Mutating an antibody Fv against ribosomal silencing factor RsfS

The target was ribosomal silencing factor RsfS from Alphaproteobacteria: MLSLIKSTLEDDKAEDLVTIDLTDKTSLADHMVIATGSSSRRVAAMAEHIVEAIKDAGQGRASAEGTEQGDWVLVDTGDVIVHLFRPEVRAFYNIEEMWGVENPALKQQAARLY

The starting antibody Fv, numbered sequentially along each chain, was: VH: QVQLQESGPGLVKPSETLSLTCTVSGFSLGVAAYHWVRQAPGKGLEWLGVILYTGAKRYNTPFTSRLTISVDTSKNQFSLKLSSVTAADTAVYYCARDTGIVLDHWGQGTLVTVSS VL: EIVLTQSPDFQSVTPKEKVTITCRASQSISNRLHWYQQKPDQSPKLLIKHASTLQSGIPSRFSGSGSGTDFTLTINSLEAEDAATYYCQQALRMPVTFGQGTKLEIK

Co-folded model of the target and the binder:
């Protein structure tokens, strides 16, 4: 499941992919994947491709929410929760900080100020 | 149509815990972030914190030791607890939803008075 | 923390006139600024998002402009129902911060 999701995102040229192990932190999922798409259309497409890849591999059901706007999309696969963001939306929420992981979008935003 | 409604006691004694619930209707909690914002009488808006659908949360710095925000997806509710309250915590408390960094839906607000 | 300073704090205005409210950020926030209207005893209502995008259902007499540190809310032909307090809000990063508010009253 996790490797299929990561390869699908890599093929879609997702940016700043982060994986967080949740197995000792919550019962909601085993892993969280966070990635950035350069546009709302790309974010929505990345979500759709994950849902299709899981279906085609026969690995159960996945659902996506937020694809209409494409600013912040959740893909729920059961064992893996996927967050897909536009860069500025990812920097704003900074959910990586809750899990002790650096947020690449904040680093990129700081570099642009110079 | 998304609607938010705050509920809880309107009067809280000093040093006790302020506890509020926001009920979301017309929409599941879905991919959204849920904020608490307060407004002291005659004053401006003060952001307290946020909780995401997944339970991820962040508090405004002055409140990190006293504030707890939680979500109950089975009830379409999220909650605020503010411990050790004083008269300075008297305010109208709003819950609000965001779906892309914009607070596009607000509850009606509930006044909480901290008084003996 | 990003501080937002609105001007003026208060303005008494005549219907049909053009009204301009400004918001200045303590650092560049790109176009990550939103405007809210709050009528007495009501909750805030979103007017304009991302500096200049009018929210659905908001009258076209409202407009927003600016980027970086200097932003403007304009009401091109004031209506009596526009008497309210107006707040700007930055959405570049947390903590979320608001301007102190601009109160408009009708003469």
């Amino acid at each position: 499941m996790l490797s299929l999701i990561k390869s699908t995102l890599e093929d879609d040229k997702a940016e700043d992919l982060v994986t967080i192990d949740l197995t000792d932190k919550t019962s909601l999922a085993d892993h969280m994947v966070i990635a950035t798409g350069s546009s709302s259309r790309r974010v929505a497409a990345m979500a759709e491709h994950i849902v299709e890849a899981i279906k085609d591999a026969g690995q159960g059901r996945a659902s996506a929410e937020g694809t209409e706007q494409g600013d912040w999309v959740l893909v729920d696969t059961g064992d893996v929760i996927v967050h897909l963001f536009r860069p500025e939306v990812r920097a704003f929420y900074n959910i990586e900080e809750m899990w002790g992981v650096e947020n690449p979008a904040l680093k990129q935003q700081a570099a642009r100020l110079y | 149509q998304v609607q938010l409604q705050e509920s809880g006691p309107g009067l809280v004694k000093p040093s006790e815990t302020l506890s509020l619930t926001c009920t979301v209707s017309g929409f599941s909690l879905g991919v959204a972030a849920y904020h608490w914002v307060r407004q002291a009488p005659g004053k401006g808006l003060e952001w307290l914190g946020v909780i995401l659908y997944t339970g991820a949360k962040r508090y405004n710095t002055p409140f990190t030791s006293r504030l707890t925000i939680s979500v109950d997806t089975s009830k379409n509710q999220f909650s605020l607890k503010l411990s050790s309250v004083t008269a300075a915590d008297t305010a109208v408390y709003y819950c609000a939803r965001d779906t892309g960094i914009v607070l596009d839906h607000w509850g009606q607000g509930t006044l909480v008075t901290v008084s003996s | 923390e990003i501080v937002l300073t609105q001007s003026p704090d208060f303005q008494s205005v005549t219907p049909k006139e053009k009204v301009t409210i400004t918001c200045r950020a303590s650092q560049s926030i790109s176009n990550r600024l939103h405007w809210y209207q709050q009528k007495p005893d009501q909750s805030p209502k979103l007017l304009i998002k991302h500096a200049s995008t009018l929210q659905s259902g908001i009258p076209s007499r409202f407009s927003g402009s600016g980027s970086g540190t200097d932003f403007t809310l304009t009401i091109n032909s004031l209506e009596a129902e526009d008497a309210a307090t107006y707040y700007c809000q930055q959405a570049l990063r947390m903590p979320v911060t608001f301007g102190q508010g601009t109160k408009l009253e009708i003469k």

Every structure and every effect on binding described here came from a model's prediction of the interface, and none was measured.

Step 1 made the heavy-chain mutation R58E, which was predicted to diminish binding. Arg58, in CDR-H2, had formed a salt bridge with the target's Glu97, and with glutamate there the model could not place the antibody with confidence. Turning an attractive charge pair into a repulsive one was the likely cause. The starting design remained the running best.

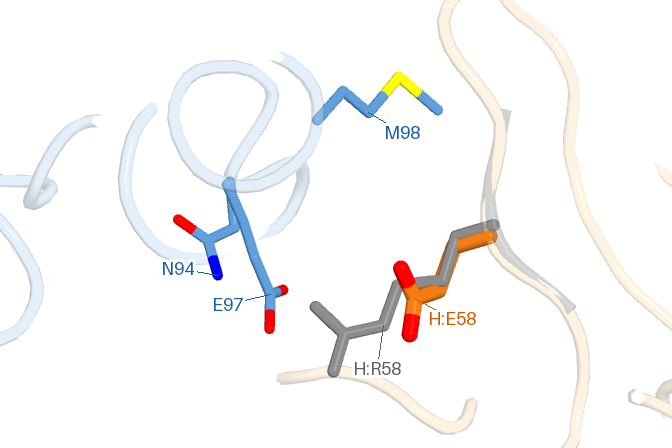
Heavy-chain R58E laid onto the earlier pose, with the old side chain in gray, the new one in orange, and target Asn94, Glu97 and Met98 in blue. Each close-up shows one of several predicted models, with close polar atoms joined by dashes; some don't hold up in repeat predictions, and the text doesn't count them.

Step 2, heavy-chain Y53F/T54E in CDR-H2, gave a large predicted gain. Phe53 lay against target Leu74, as the tyrosine had. Thr54 had only grazed target Leu28 and Ile81, whereas Glu54 rested on target Met32 and hydrogen-bonded to His83. Shedding a hydroxyl may have suited the nonpolar surface, and the longer glutamate could reach a polar partner, but neither mutation was tested alone. Both were carried forward.

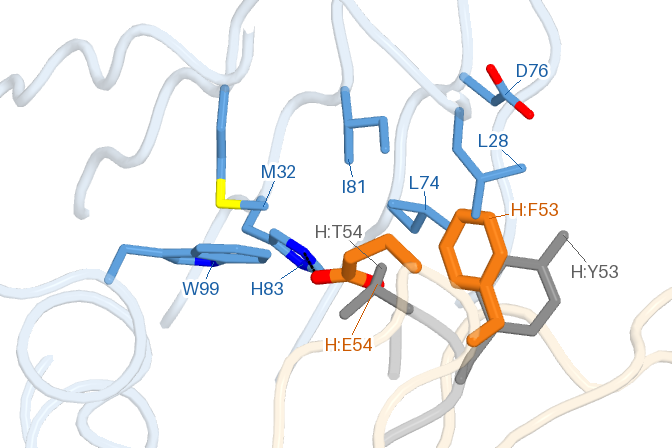
Heavy-chain Y53F/T54E among target residues including Leu28, Met32, Leu74, Ile81 and His83.

Step 3 introduced light-chain R93Q in CDR-L3, and predicted affinity was higher. Both side chains merely brushed target Phe92, so the local contacts did not explain the gain. In the heavy chain, Leu52 gained contact with target Tyr93, and Phe53 with target Met32 and Trp72. Meanwhile heavy-chain Ser28 and Val31 lost hydrogen bonds to target Glu65, and Ala33 left target Trp72. R93Q joined Y53F/T54E in the running best.

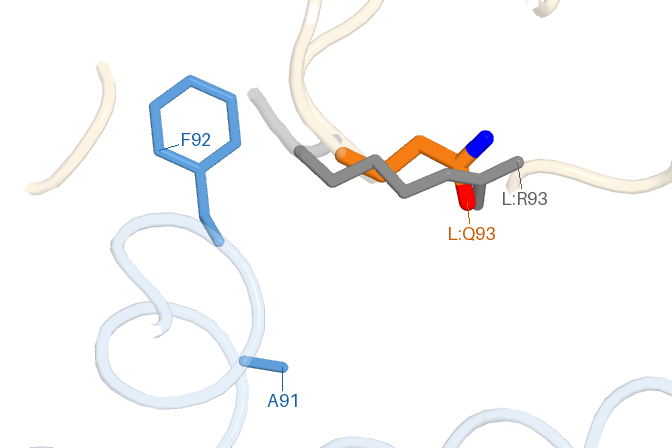
Light-chain R93Q beside target Ala91 and Phe92.

Step 4 paired heavy-chain T99S with light-chain A91S and was expected to reduce affinity. In CDR-H3, Thr99 had lightly touched target Gln69, while serine found no lasting partner. In CDR-L3, Ser91 pressed on target Phe92, which alanine had only skimmed, and heavy-chain Phe53 came away from target Met32. This step alone could not divide the blame, and the pair was dropped.

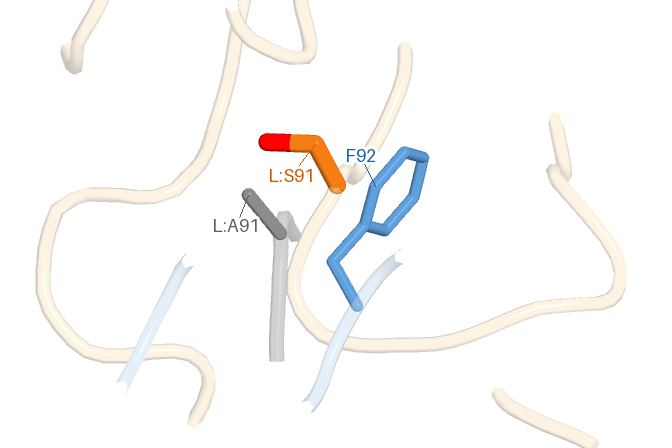
Light-chain A91S beside target Phe92.

Step 5 tested heavy-chain T99S alone; by the model, this variant was less likely to bind. The faint contact with target Gln69 disappeared again, as did that between heavy-chain Phe53 and target Met32. Serine lacks threonine's methyl group, and that branch may have helped to hold the loop in shape. Thr99 stayed.

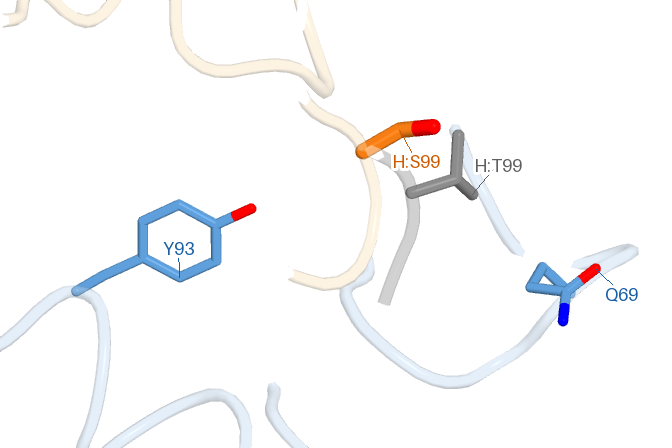
Heavy-chain T99S with target Gln69 and Tyr93.

In step 6, heavy-chain T99S/V102Y brought a large predicted loss. Val102, in CDR-H3, had made no consistent contact with the target, and both Ser99 and Tyr102 only grazed target Gln69 and Asp71. Such faint contacts did little to explain the result, though the drop exceeded that for T99S alone and so pointed toward the tyrosine.

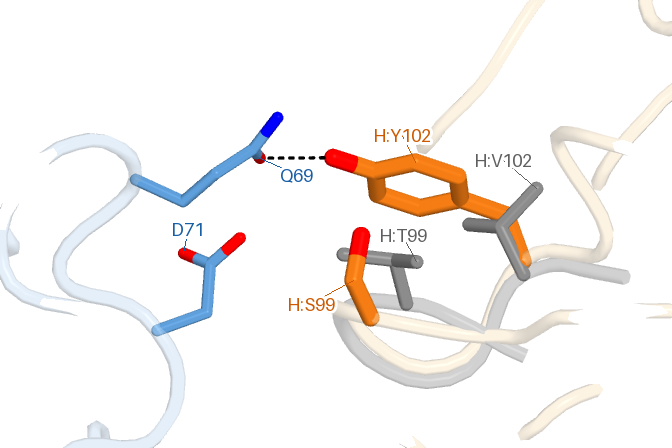
Heavy-chain T99S/V102Y with target Gln69 and Asp71.

Step 7, heavy-chain G30K/V31W in CDR-H1, left predicted affinity about the same. Gly30 had scarcely reached target Glu65, while Lys30 formed a salt bridge with target Asp76. Trp31 kept valine's contacts with target Glu65, Trp72 and Leu74, added Gly66, and hydrogen-bonded to the Trp72 backbone. However, heavy-chain Leu52 traded target Trp72 and Tyr93 for Ile95 and Met98, and heavy-chain Phe53 traded target Met32 for Leu28. The additions in one loop may have been offset by rearrangement in the next, and the running best was unchanged.

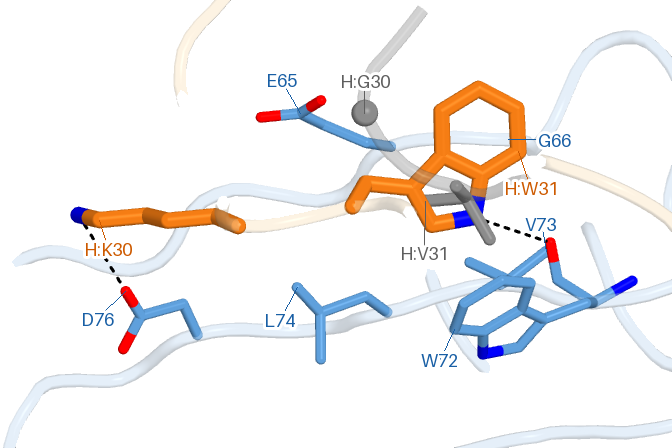
Heavy-chain G30K/V31W with target residues including Glu65, Gly66, Trp72, Leu74 and Asp76.

Step 8 combined heavy-chain D98T with light-chain A91S, and predicted affinity was much lower. Asp98, in CDR-H3, had lain against target Tyr93 and hydrogen-bonded to it, while threonine hardly reached it. Light-chain Ser91 again pressed on target Phe92. A new backbone hydrogen bond from heavy-chain Gly100 to Tyr93 did not rescue the variant. A carboxylate is a good acceptor for a tyrosine hydroxyl, so its removal plausibly mattered, but D98T was not isolated.

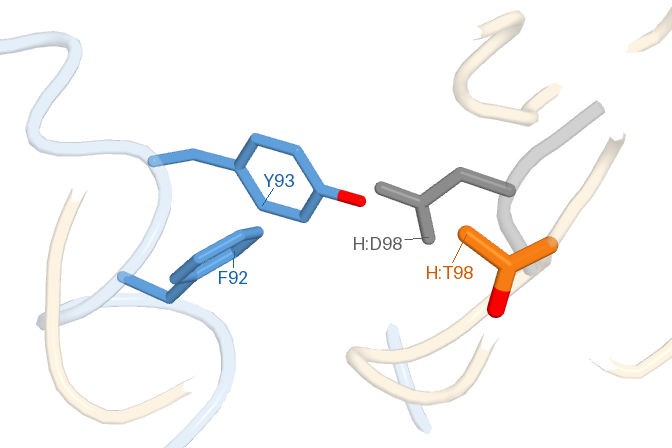
Heavy-chain D98T with target Phe92 and Tyr93.

Step 9, light-chain R32S/L92Y, was predicted to diminish binding sharply. Arg32, in CDR-L1, had rested on target Glu88 and hydrogen-bonded to Gln109, and the short serine kept neither contact. Leu92, in CDR-L3, had fitted against target Gln109 and Leu113, whereas tyrosine only brushed target Phe92. Together the mutations appeared to release the light chain's hold on these helical residues.

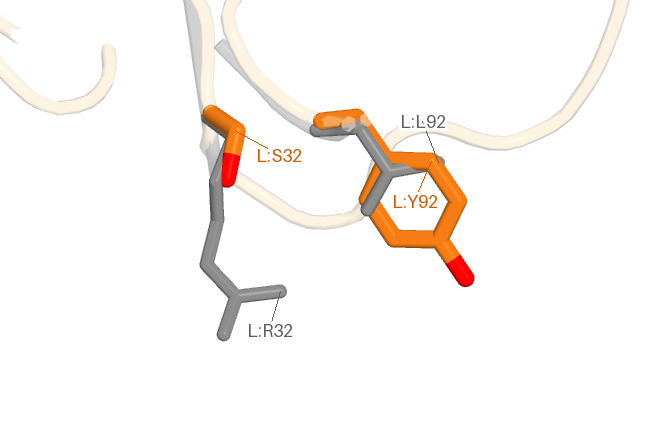
Light-chain R32S/L92Y, with the old binder laid onto the new pose and no target residue near enough to draw.

Step 10 made heavy-chain A32S in CDR-H1, for a predicted loss. Alanine and serine each made only glancing contact with target Trp72, and heavy-chain Leu52 gained contact with target Ile95. The contacts offered no clear reason for the decline, although a hydroxyl may have fitted poorly within the loop.

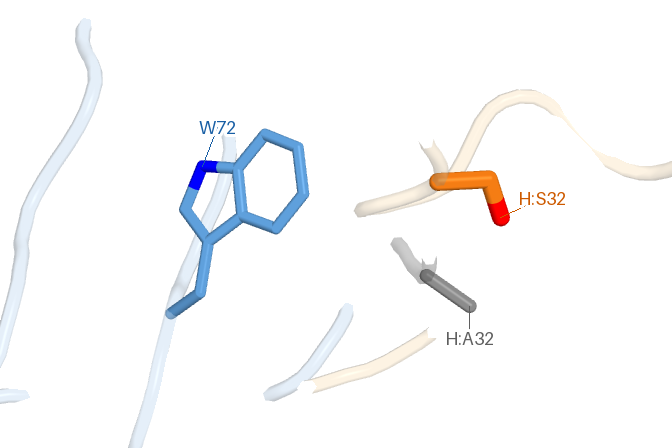
Heavy-chain A32S beside target Trp72.

Step 11, heavy-chain E54I/R58K, was expected to reduce affinity greatly. In the running best, Arg58 formed the salt bridge with target Glu97, hydrogen-bonded to the Asn94 backbone and lay along Met98. Lysine kept only the salt bridge. Glu54 by then only grazed target Leu28, and isoleucine in its place settled on target His83. Heavy-chain Phe53 also lost target Met32 and Trp72, and heavy-chain Ile101 lost target Val89. Positive charge alone may not have replaced arginine's broad hydrogen-bonding group, though E54I could have shared the cost.

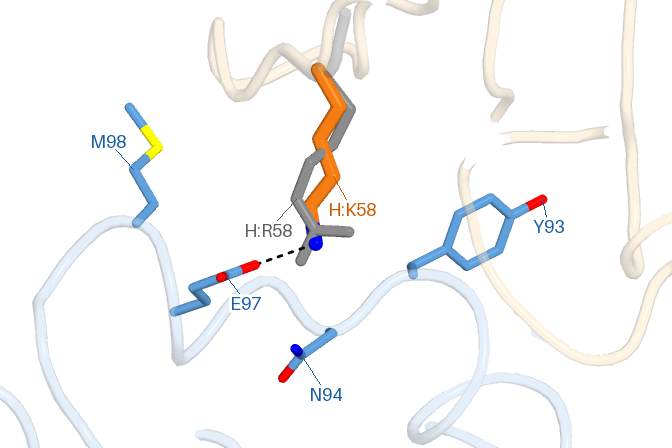
Heavy-chain R58K with target Tyr93, Asn94, Glu97 and Met98.

Step 12 joined heavy-chain R58Y to light-chain L92I, and the model judged the variant far less likely to bind. Tyr58 gave up the salt bridge and backbone hydrogen bond, retaining only a light touch on target Met98. Ile92 merely skimmed target Phe92 and Gln109, losing leucine's close fit against Gln109 and Leu113. Either the missing charge or isoleucine's branching nearer the backbone could have been responsible.

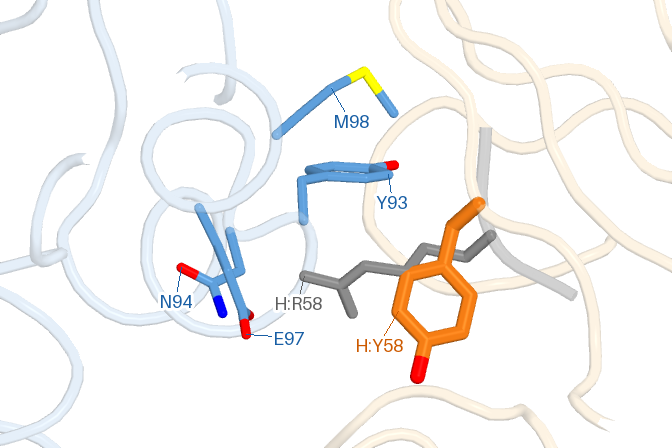
Heavy-chain R58Y with target Tyr93, Asn94, Glu97 and Met98.

With heavy-chain L52Y and light-chain M94W in step 13, predicted affinity was far lower. Leu52 had sat against target Trp72 and Tyr93, while Tyr52 contacted Tyr93, Ile95 and Met98. Trp94 kept methionine's contacts with target Phe92 and Tyr93 and added a hydrogen bond to the Phe92 backbone. Yet the antibody shifted on the target, and among the resulting exchanges heavy-chain Ala33 lost Tyr93, and heavy-chain Phe53 lost Met32 and Trp72. The larger rings were probably too bulky, singly or together, for the earlier fit.

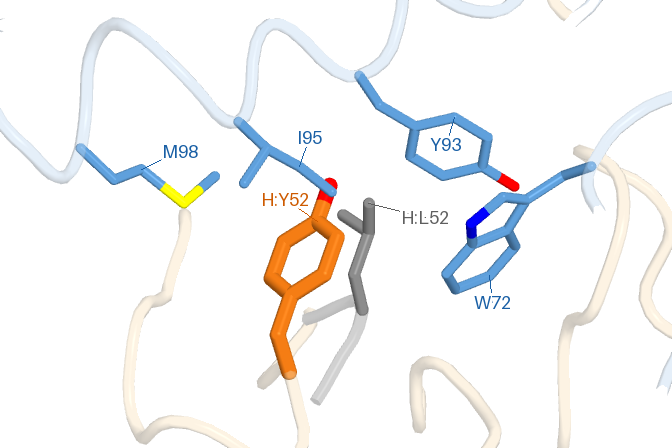
Heavy-chain L52Y with target Trp72, Tyr93, Ile95 and Met98.

Step 14, heavy-chain K57T in CDR-H2, produced a large predicted loss. Neither side chain did more than brush target Met98. Nearby, heavy-chain Phe53 left target Met32, Trp72 and His83 for Leu74, and heavy-chain Leu52 picked up target Ile95. The effect therefore seemed indirect, perhaps through a change in how the loop presented its phenylalanine.

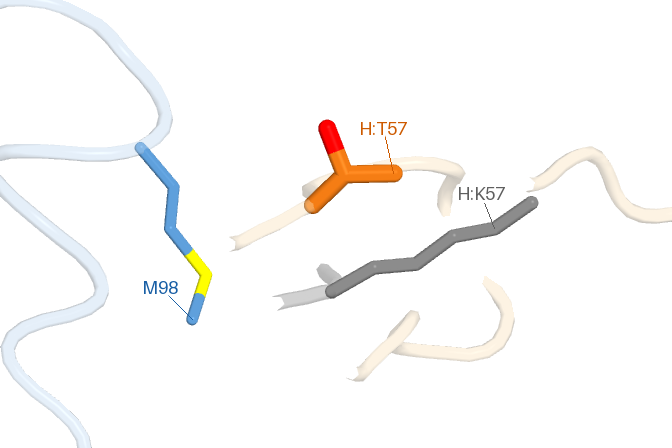
Heavy-chain K57T beside target Met98.

Step 15 tested light-chain A91S alone, which was predicted to diminish binding greatly. Serine again sat more closely against target Phe92 than alanine had, and heavy-chain Phe53 lost target Met32. Burying a hydroxyl against a nonpolar ring may have cost more than the contact returned. The loss was larger than when T99S accompanied it in step 4, so these predicted effects did not simply add.

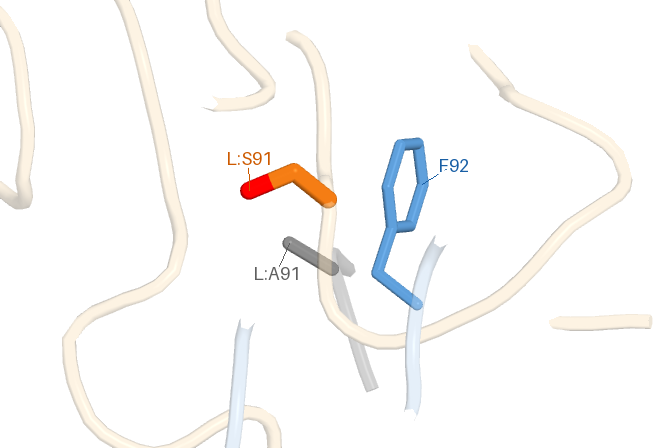
Light-chain A91S with target Phe92.

Step 16 combined heavy-chain R58H with light-chain V96I and was expected to reduce affinity sharply. His58 hydrogen-bonded to target Glu97 and to the backbone of Tyr93 and Asn94, but lacked arginine's salt bridge and Met98 contact. Ile96, in CDR-L3, rested on target Phe92 as valine had. Heavy-chain Phe53 again left target Met32, Trp72 and His83 for Leu74. A shorter, mostly neutral histidine was plausibly a poor substitute for arginine, although the added bulk of Ile96 could also have contributed.

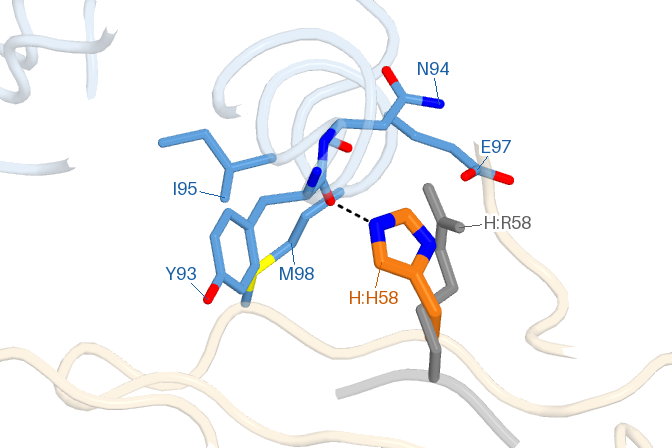
Heavy-chain R58H with target Tyr93, Asn94, Ile95, Glu97 and Met98.

Step 17 made heavy-chain V102Y alone, and predicted affinity was much lower. Neither residue held a lasting contact with the target. Heavy-chain Ile101 gained target Glu88, but heavy-chain Asp98 lost its packing against target Tyr93, and Phe53 lost target Met32. As in step 6, the bulky ring may have disturbed CDR-H3 from within the antibody.

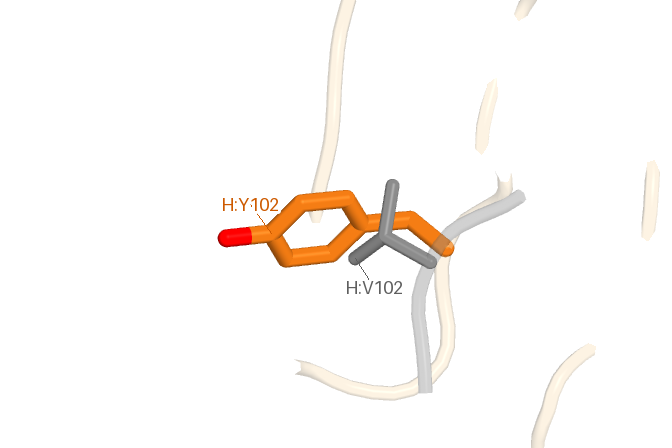
Heavy-chain V102Y, with no target residue near enough to draw.

The best design overall came from step 3 and carried heavy-chain Y53F/T54E and light-chain R93Q. By the model it was far more likely to bind than the start, with an interface predicted at moderate confidence. Its sequence was: VH: QVQLQESGPGLVKPSETLSLTCTVSGFSLGVAAYHWVRQAPGKGLEWLGVILFEGAKRYNTPFTSRLTISVDTSKNQFSLKLSSVTAADTAVYYCARDTGIVLDHWGQGTLVTVSS VL: EIVLTQSPDFQSVTPKEKVTITCRASQSISNRLHWYQQKPDQSPKLLIKHASTLQSGIPSRFSGSGSGTDFTLTINSLEAEDAATYYCQQALQMPVTFGQGTKLEIK

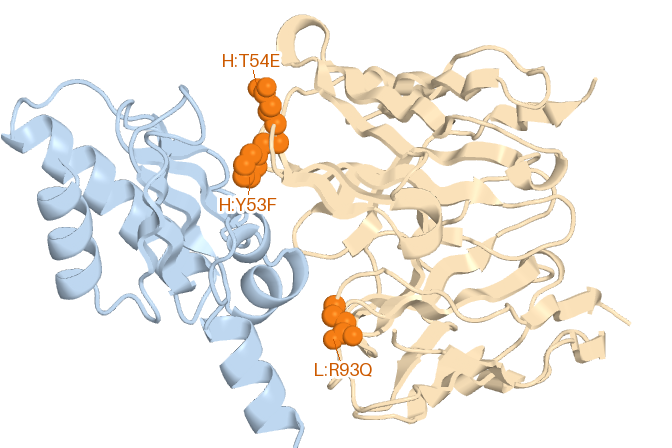
The whole final complex, with the target in pale blue, the binder in pale orange and the side chains that differ from the start as orange spheres.

Taken together, the predictions favored a close, mostly nonpolar fit around the target's Trp72, Phe92 and Tyr93. Heavy-chain Val31, Ala33, Leu52 and Ile101 and light-chain Met94 and Val96 supplied it with small or medium side chains, while heavy-chain Phe53 set an aromatic ring against target Met32, Trp72 and His83. Around this core, they favored arginine at heavy-chain 58 for target Asn94, Glu97 and Met98, aspartate at heavy-chain 98 for Tyr93, and light-chain Arg32 and Leu92 for target Glu88, Gln109 and Leu113, although most of that evidence came from paired mutations. Heavy-chain Phe53 and Glu54 were favored as a pair, and glutamine was preferred to arginine at light-chain 93.

The predictions disfavored a negative charge facing target Glu97, a hydroxyl at light-chain 91, and larger aromatic rings at heavy-chain 52 and light-chain 94 together. They also favored keeping heavy-chain Ala32, Lys57, Thr99 and Val102, which hardly met the target but may have supported the loops that did. Extra contacts alone were no guarantee of higher predicted affinity, especially when existing ones were displaced.